Student: The target is orotate phosphoribosyltransferase from Wigglesworthia glossinidia: MDDMKNYKYEFIKYAIKNQALKFGKFKLKSGRISPYFFDMGSFNNGKDLLFLGKIYSYILSKKELCFDMIFGLSYKGISIAISSVIFLKNFYNKNISFCFNRKEHKNYGEKGLIIGKKPSGNIILMDDVITSGSTIYEIEKIIDCKKVNIKGVVIALDREEKGLGDISATKNIENYFNFKVISIITVTDIINFLIKKENILEKKSNLIKSIKSYKKYYGI

The starting minibinder is: SELEDLVLFLFIIAIDIINEDNPELSREEKAEEVVKFVEDKMESYGEDIERGEEEGADGDDDNPPEFIYKGKPNSEELKEILDELMKEKPDEIK

Here is the predicted structure of the unmutated complex.
Amino acid sequence: MDDMKNYKYEFIKYAIKNQALKFGKFKLKSGRISPYFFDMGSFNNGKDLLFLGKIYSYILSKKELCFDMIFGLSYKGISIAISSVIFLKNFYNKNISFCFNRKEHKNYGEKGLIIGKKPSGNIILMDDVITSGSTIYEIEKIIDCKKVNIKGVVIALDREEKGLGDISATKNIENYFNFKVISIITVTDIINFLIKKENILEKKSNLIKSIKSYKKYYGI
Amino acid sequence: SELEDLVLFLFIIAIDIINEDNPELSREEKAEEVVKFVEDKMESYGEDIERGEEEGADGDDDNPPEFIYKGKPNSEELKEILDELMKEKPDEIK
Repeated sequence: MDDMKNYKYEFIKYAIKNQALKFGKFKLKSGRISPYFFDMGSFNNGKDLLFLGKIYSYILSKKELCFDMIFGLSYKGISIAISSVIFLKNFYNKNISFCFNRKEHKNYGEKGLIIGKKPSGNIILMDDVITSGSTIYEIEKIIDCKKVNIKGVVIALDREEKGLGDISATKNIENYFNFKVISIITVTDIINFLIKKENILEKKSNLIKSIKSYKKYYGI
Repeated sequence: SELEDLVLFLFIIAIDIINEDNPELSREEKAEEVVKFVEDKMESYGEDIERGEEEGADGDDDNPPEFIYKGKPNSEELKEILDELMKEKPDEIK
């Protein structure tokens, strides 16, 4: 029996074990100095895809979203989308279609950049994370948003960080498209996980303080 | 001492994960797994430092993050750190 009640805890634990989630002191692309780093590139084998498919399909079933297709945003969203549709059928008896996009345009500017089923009906987007959200905004160049209904996007981690105008990138996307951004975990979930571990040993780490300070300074 | 804080933090995480996932292991076997867990994490950080200019970032990864800490303890130093921690909290690995 696959009970996903503690899916946030299990996701964080798994990500630490497979090195997708690291702690320390990292200079990010934005120039910010982050006490943690998250990279879905570490999910790269069959066991990892089994785990991701279970969690993403559970999130979709739990949220009670009505959708017909999953669109995997290139490149990291592709494997996630494929694993998710397999598990939606296997665990929830939902036969969901998938597609994904090519990033490189040929010089004919066509809708033929879609691989898989042509976009139709209610669509869920999938990606690993959102930074600026540029990939998601580009969806309007890839599919005709007047002919489909994008219900939302599912990502692994919401860093809960300020973007432009003191609003998070996820909130800006929700406002622009009028759909939900759904995450498996947030930075708050990571902090709660770490506080629980620290209490077990009754030792305080400056690293947890750094994560809290980072969130306070850069967070929404 | 920022490195020492990181190593302590990794031990805190490792002890709880190893206890949770391996109830059948002896205390000595769990201690070995804890050290191995922390060693593997520290080795990963060394790789990131060497790659500093390569791709791989949080989210849309065109540039790898720079791991800023200098140095890392070797296996012997990690075992000593765990031994000290176990003297203070002998029941945490059980």

Tutor: Every structure and outcome we discuss is a computed prediction, with nothing measured experimentally.

Student: How should a candidate with the binder mutations Leu6Met and Ile17Leu rank against the starting baseline?

Tutor: Below it in predicted binding, so both are dropped. Met6 keeps the contact with target Gly24, but Leu17, also in the first helix, touches only target Lys13, where isoleucine reaches Lys17 too. The altered branching may fit less well, though neither mutation is isolated.

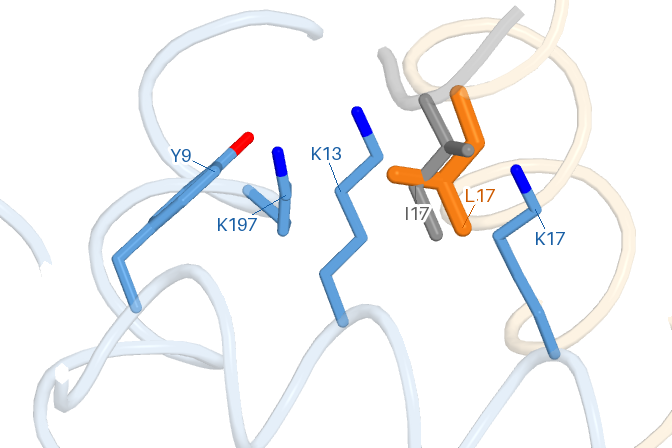
Ile17Leu near target Tyr9, Lys13, Lys17 and Lys197, with the old side chain gray, the new orange and target residues blue. Here and below, any dashes link polar atoms that lie close in one sampled model; some don't hold up in repeat predictions, and the text doesn't count them.

Student: Is Asp21Gln with Asp58Tyr and Glu88Ala likely to gain or lose affinity?

Tutor: Neither; predicted affinity holds, and the baseline stays. Gln21 trades salt bridges with target Lys13 and Lys17 for a hydrogen bond to Lys17. Tyr58 leaves target Phe37, Phe38 and Arg159 for Lys27, and Ala88 loses the bridge to target Lys203. The pose shifts, and a new bridge from binder Asp5 to that lysine may compensate.

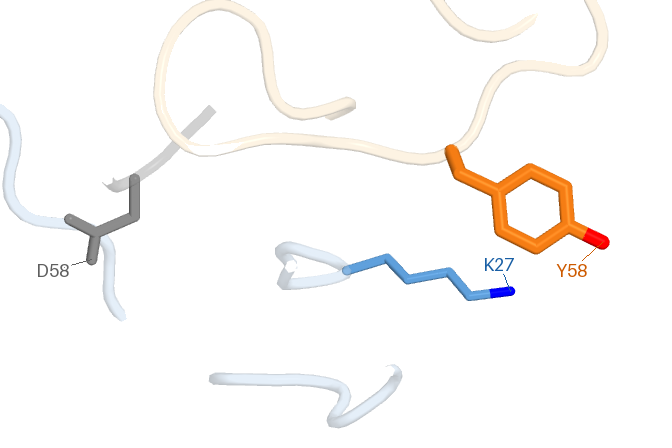
Asp58Tyr near target Lys27, with the old binder laid onto the new pose.

Student: Does Asp48Gln hurt binding?

Tutor: No, modelled binding is essentially unchanged, and the baseline stands. This loop residue's salt bridge with target Lys22 fades to a glancing contact, suggesting that the charge is dispensable.

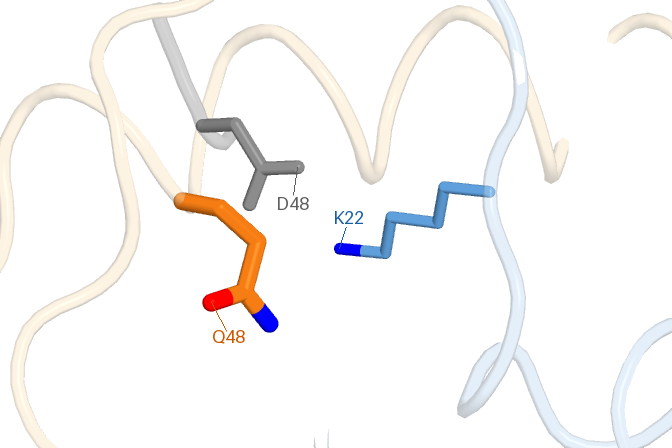
Asp48Gln beside target Lys22.

Student: True or false: Ile12Leu with Asp61Asn binds less tightly than the baseline.

Tutor: False; predicted binding is roughly equal, and neither is kept. In a shifted pose, Leu12 still lies against target Lys197 and Leu201, exchanging Lys203 for Ile200. Binder Asn61 only grazes target Lys29.

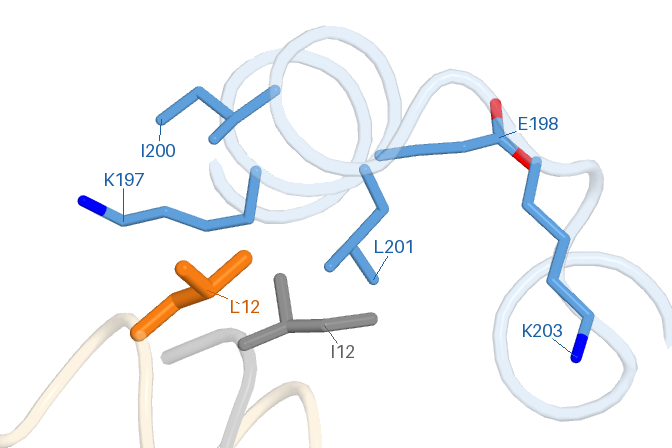
Ile12Leu among target Lys197, Ile200, Leu201 and Lys203.

Student: In what direction would Asp5Gln with Leu85Pro move binding?

Tutor: Sharply downward in the prediction, so both are discarded. In the baseline, Asp5 hydrogen-bonds to target Asn206 and Leu85 rests on target Lys203, but this candidate cannot be placed reliably. Proline may disrupt the third helix, though Asp5Gln could contribute.

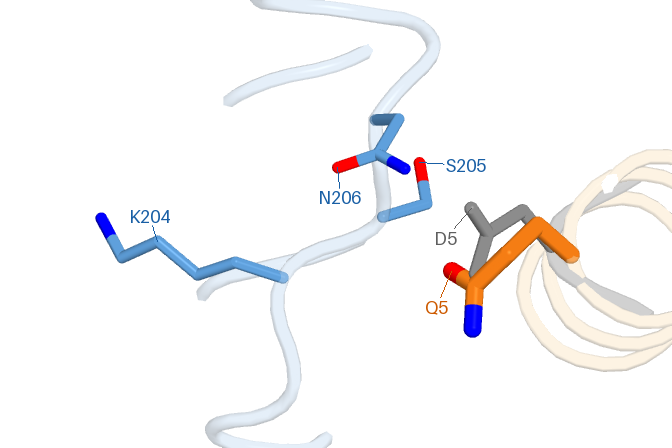
Asp5Gln near target Lys204, Ser205 and Asn206.

Student: Does Glu92Leu enhance affinity?

Tutor: Yes, predicted affinity rises, making this the baseline. Glu92, near the binder's end, lies against target Leu201, whereas Leu92 just brushes Ile200. Removing a charge beside these hydrophobic target residues may help, but so faint a contact explains little.

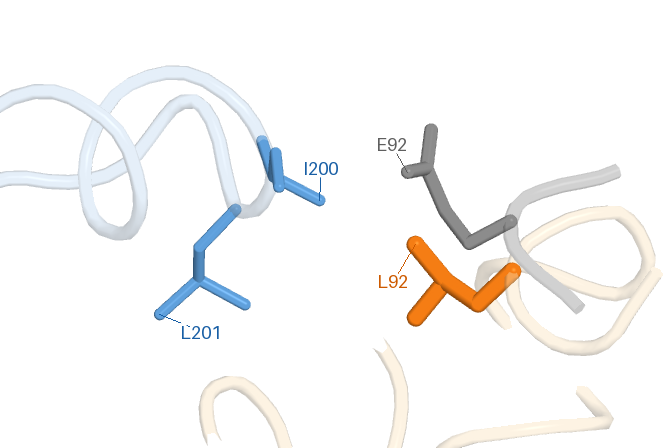
Glu92Leu beside target Ile200 and Leu201.

Student: Where does Ile13Tyr with Asp16Glu rank?

Tutor: Far below the baseline in predicted binding, so neither stays. Ile13 nestles against target Ile16, Phe23 and Lys197; tyrosine leaves the latter two and hydrogen-bonds to the backbone of target Lys13 and Lys17. Glu16 keeps the bridge to target Lys197 but loses its packing. The larger side chains may force the accompanying pose shift, which separates binder Glu20 from target Tyr9.

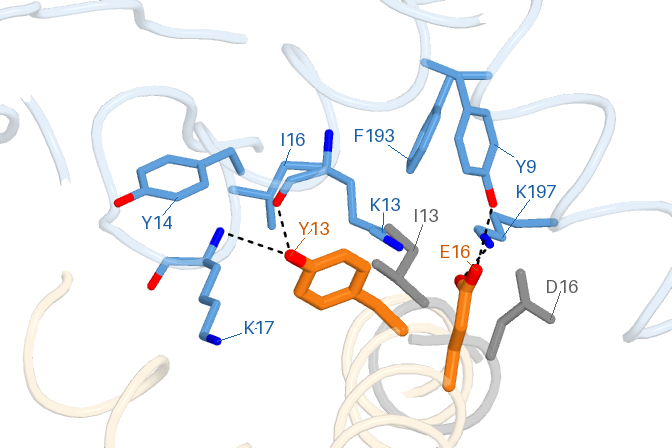
Ile13Tyr and Asp16Glu among target Tyr9, Lys13, Ile16, Lys17, Phe193 and Lys197.

Student: Would Phe37Trp, Tyr45Phe and Asn63Asp together gain or lose affinity?

Tutor: They are predicted to lose it and are set aside. In the second helix, Trp37 loosens the contact with target Ile16 and Lys17. Phe45 lacks the hydroxyl that bonds to the backbone of target Phe23, and it also leaves Phe26. Asp63 still meets target Lys29. Poorer packing by that helix is a plausible cause.

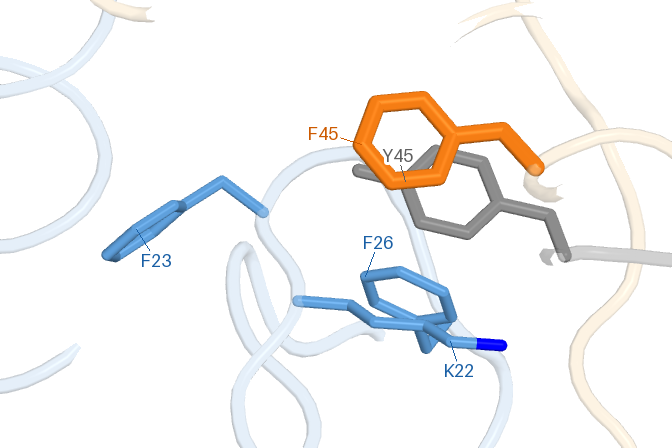
Tyr45Phe beside target Lys22, Phe23 and Phe26.

Student: Does Phe9Leu with Tyr69Ile hurt binding?

Tutor: No, the pair is predicted to help and joins the baseline. Leu9 keeps target Leu207 and Ile208 and picks up Phe23, while giving up Leu194, Lys197, Glu198 and Ser205. Ile69 covers target Gly24 and Lys25 just as tyrosine does. Leucine may seat the helix better, but either mutation could be responsible.

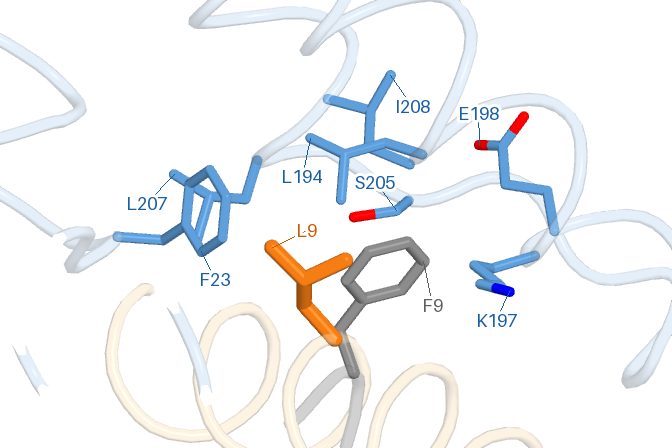
Phe9Leu among target Phe23, Leu194, Leu207 and Ile208.

Student: True or false: adding Asp16Ser, Asp48Ile and Pro64Val weakens binding.

Tutor: False; modelled binding tightens, and all three carry forward. Ser16 replaces the salt bridge to target Lys197 with a hydrogen bond. Ile48 swaps its bridge to target Lys22 for packing against Lys22 and Phe26, while Val64 newly skims target Lys29. A lysine's hydrocarbon stem and an aromatic ring should suit isoleucine, although the credit cannot be divided.

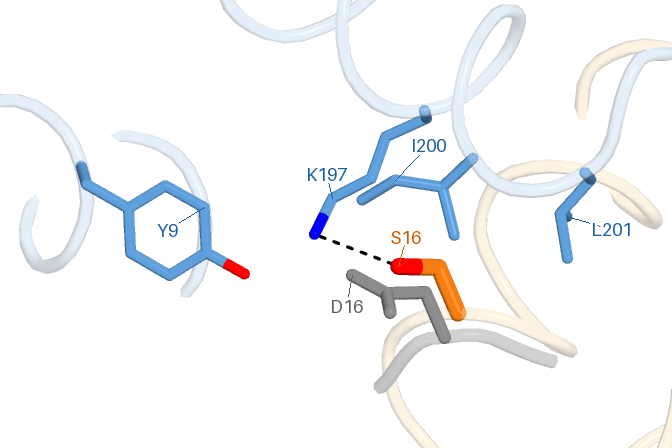
Asp16Ser near target Tyr9, Lys197, Ile200 and Leu201.

Student: Which way would Phe37Met with Leu85Ile move binding?

Tutor: Steeply downward, as computed, so the baseline stays. Binder Phe37 lightly touches target Ile16 and Lys17, and binder Leu85 grazes target Lys203; neither replacement holds a steady contact. Such small losses do not explain the drop, so the binder's own packing may suffer.

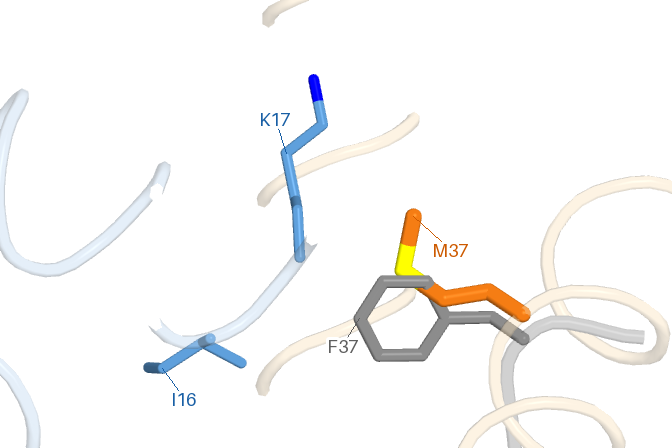
Binder Phe37Met near target Ile16 and Lys17.

Student: Does Tyr45Met improve on the baseline's affinity?

Tutor: No, predicted affinity is comparable, and tyrosine stays. Methionine loses the hydrogen bond to target Phe23 but keeps the packing against Lys22 and Phe26. That packing seems to matter more than the hydroxyl.

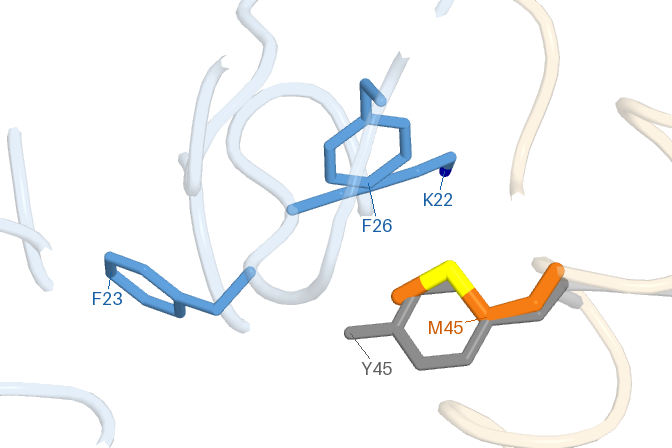
Tyr45Met beside target Lys22, Phe23 and Phe26.

Student: How does a candidate with Tyr45Phe, Ile68Pro and Leu85Val rank?

Tutor: Far below the baseline in the prediction, and it is dropped. Binder Ile68 pairs backbone to backbone with target Lys25 and lies against Lys25, Lys27 and Ile33. Proline, which has no amide hydrogen to donate, loses all of that. This may drive the fall, but Phe45 also leaves target Lys22 and Phe26 for Phe23, and Val85 loses target Lys203.

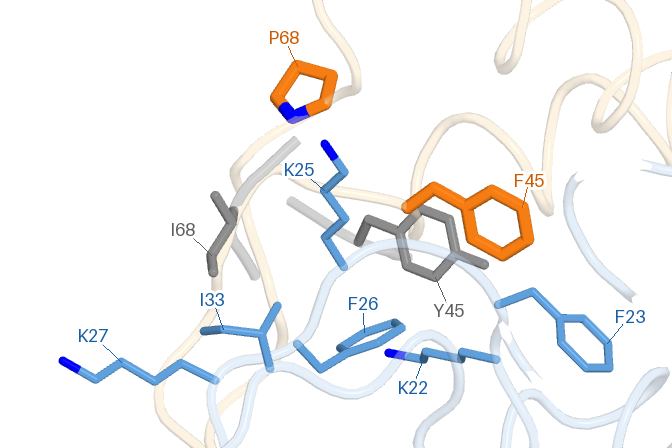
Tyr45Phe and Ile68Pro among target Lys22, Phe23, Lys25, Phe26, Lys27 and Ile33.

Student: Are Glu20Ile, Asp21Ser and Glu66Val together likely to gain or lose affinity?

Tutor: A large loss is predicted, so none is kept. In the baseline, Glu20 and Asp21 engage target Tyr9, Lys13 and Lys17, while Glu66 pairs with the backbone of target Lys27. The candidate has no dependable pose. Removing three acids facing a lysine-rich surface may be the cause.

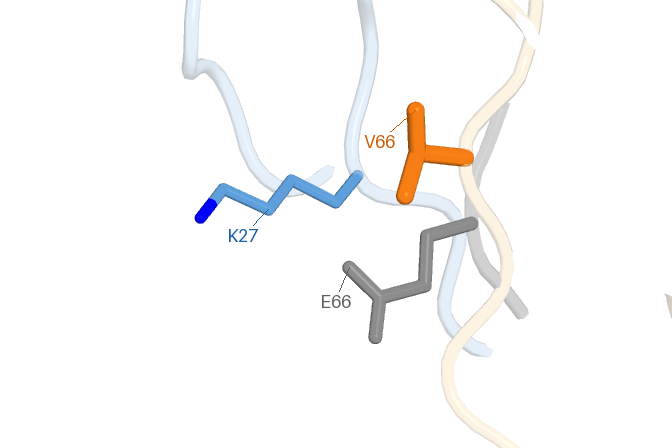
Glu66Val beside target Lys27.

Student: Does Glu66Thr alone hurt binding?

Tutor: Yes, predicted binding suffers badly, and glutamate stays. Again no reliable pose emerges. Glu66 bonds to target Lys27 through its backbone, so that contact does not explain the side-chain preference. Threonine and valine both remove the charge and branch near the backbone, and either change might unsettle the loop.

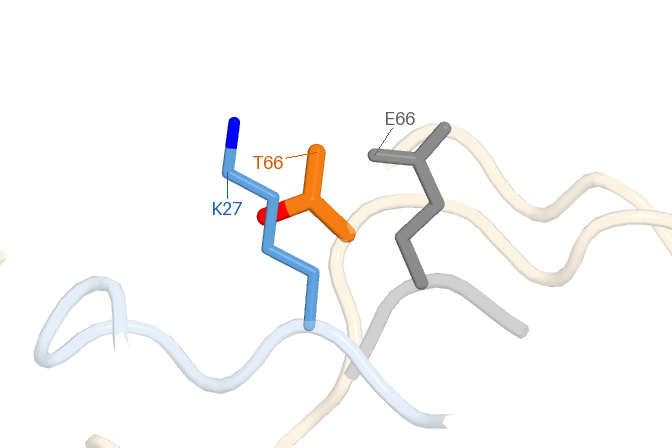
Glu66Thr near target Lys27, with the candidate laid onto the earlier design's pose.

Student: True or false: Leu9Ser with Pro65Ile binds less tightly.

Tutor: False; computed binding is about equal, and the baseline holds. Ser9 keeps only target Leu207, losing Phe23, Ser205 and Ile208. Ile65 leaves target Phe26 and Phe37, lies along Lys27, Leu28 and Lys29, and adds a backbone hydrogen bond with Lys27. A gain in the loop may offset a loss in the helix.

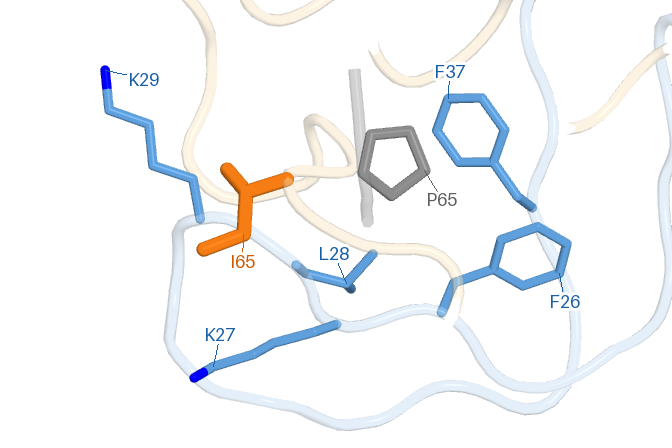
Pro65Ile among target Phe26, Lys27, Leu28, Lys29 and Phe37.

Student: In what direction would Asp62Tyr with Lys89Phe move binding?

Tutor: Far downward, as modelled, so both are dropped. Position 62 goes from brushing target Lys29 to lying against target Phe26 and Phe37. Phe89 gives up the salt bridge with target Glu202 for contacts with Ile200 and Lys204. The pose shifts, so the new rings may draw the binder out of a better fit.

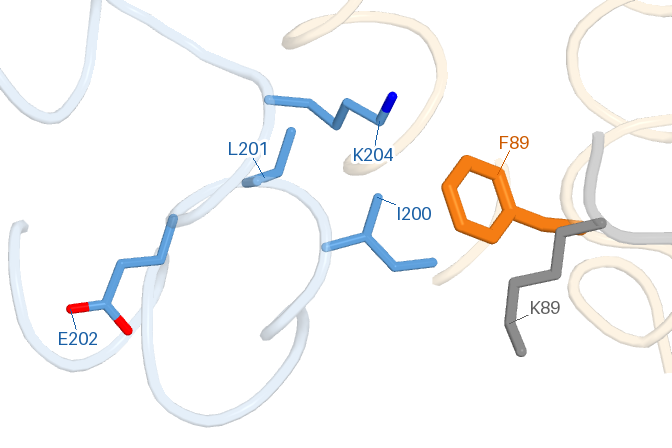
Lys89Phe near target Ile200, Leu201, Glu202 and Lys204.

Student: Which design comes out best overall?

Tutor: The one carrying Phe9Leu, Asp16Ser, Asp48Ile, Pro64Val, Tyr69Ile and Glu92Leu. It is predicted to bind far better than the start, with a confidently modelled interface: SELEDLVLLLFIIAISIINEDNPELSREEKAEEVVKFVEDKMESYGEIIERGEEEGADGDDDNVPEFIIKGKPNSEELKEILDELMKEKPDLIK

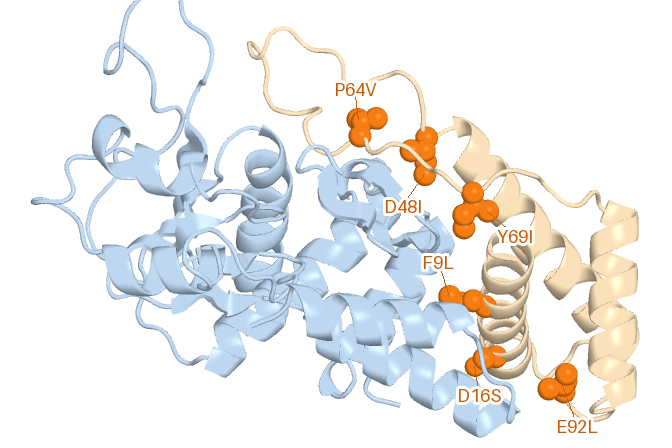
The final complex, with the target pale blue, the binder pale orange and side chains that differ from the start as orange spheres.

Student: What does this target want from a binder?

Tutor: The predictions favor an aliphatic face on the first helix, with Leu6, Leu9, Ile12 and Ile13 covering target Ile16, Phe23, Leu194, Leu201, Leu207 and Ile208. Beside it, a small polar Ser16 meets target Lys197, and acidic Glu20 and Asp21 face target Lys13 and Lys17.

They also favor tyrosine or methionine at binder position 45 and isoleucine at 48, against target Lys22 and Phe26. The binder loop keeps Glu66 and Ile68 paired with the backbone of target Lys27 and Lys25. Near the binder's end, Lys89 bridges to target Glu202, and leucine is preferred to glutamate at 92.

They disfavor threonine at binder position 66. Prolines at 68 or 85, other replacements of binder Phe37 or Leu85, larger residues at 13 and 16, and aromatic rings at 62 and 89 also look best avoided, though those warnings all come from combined mutations.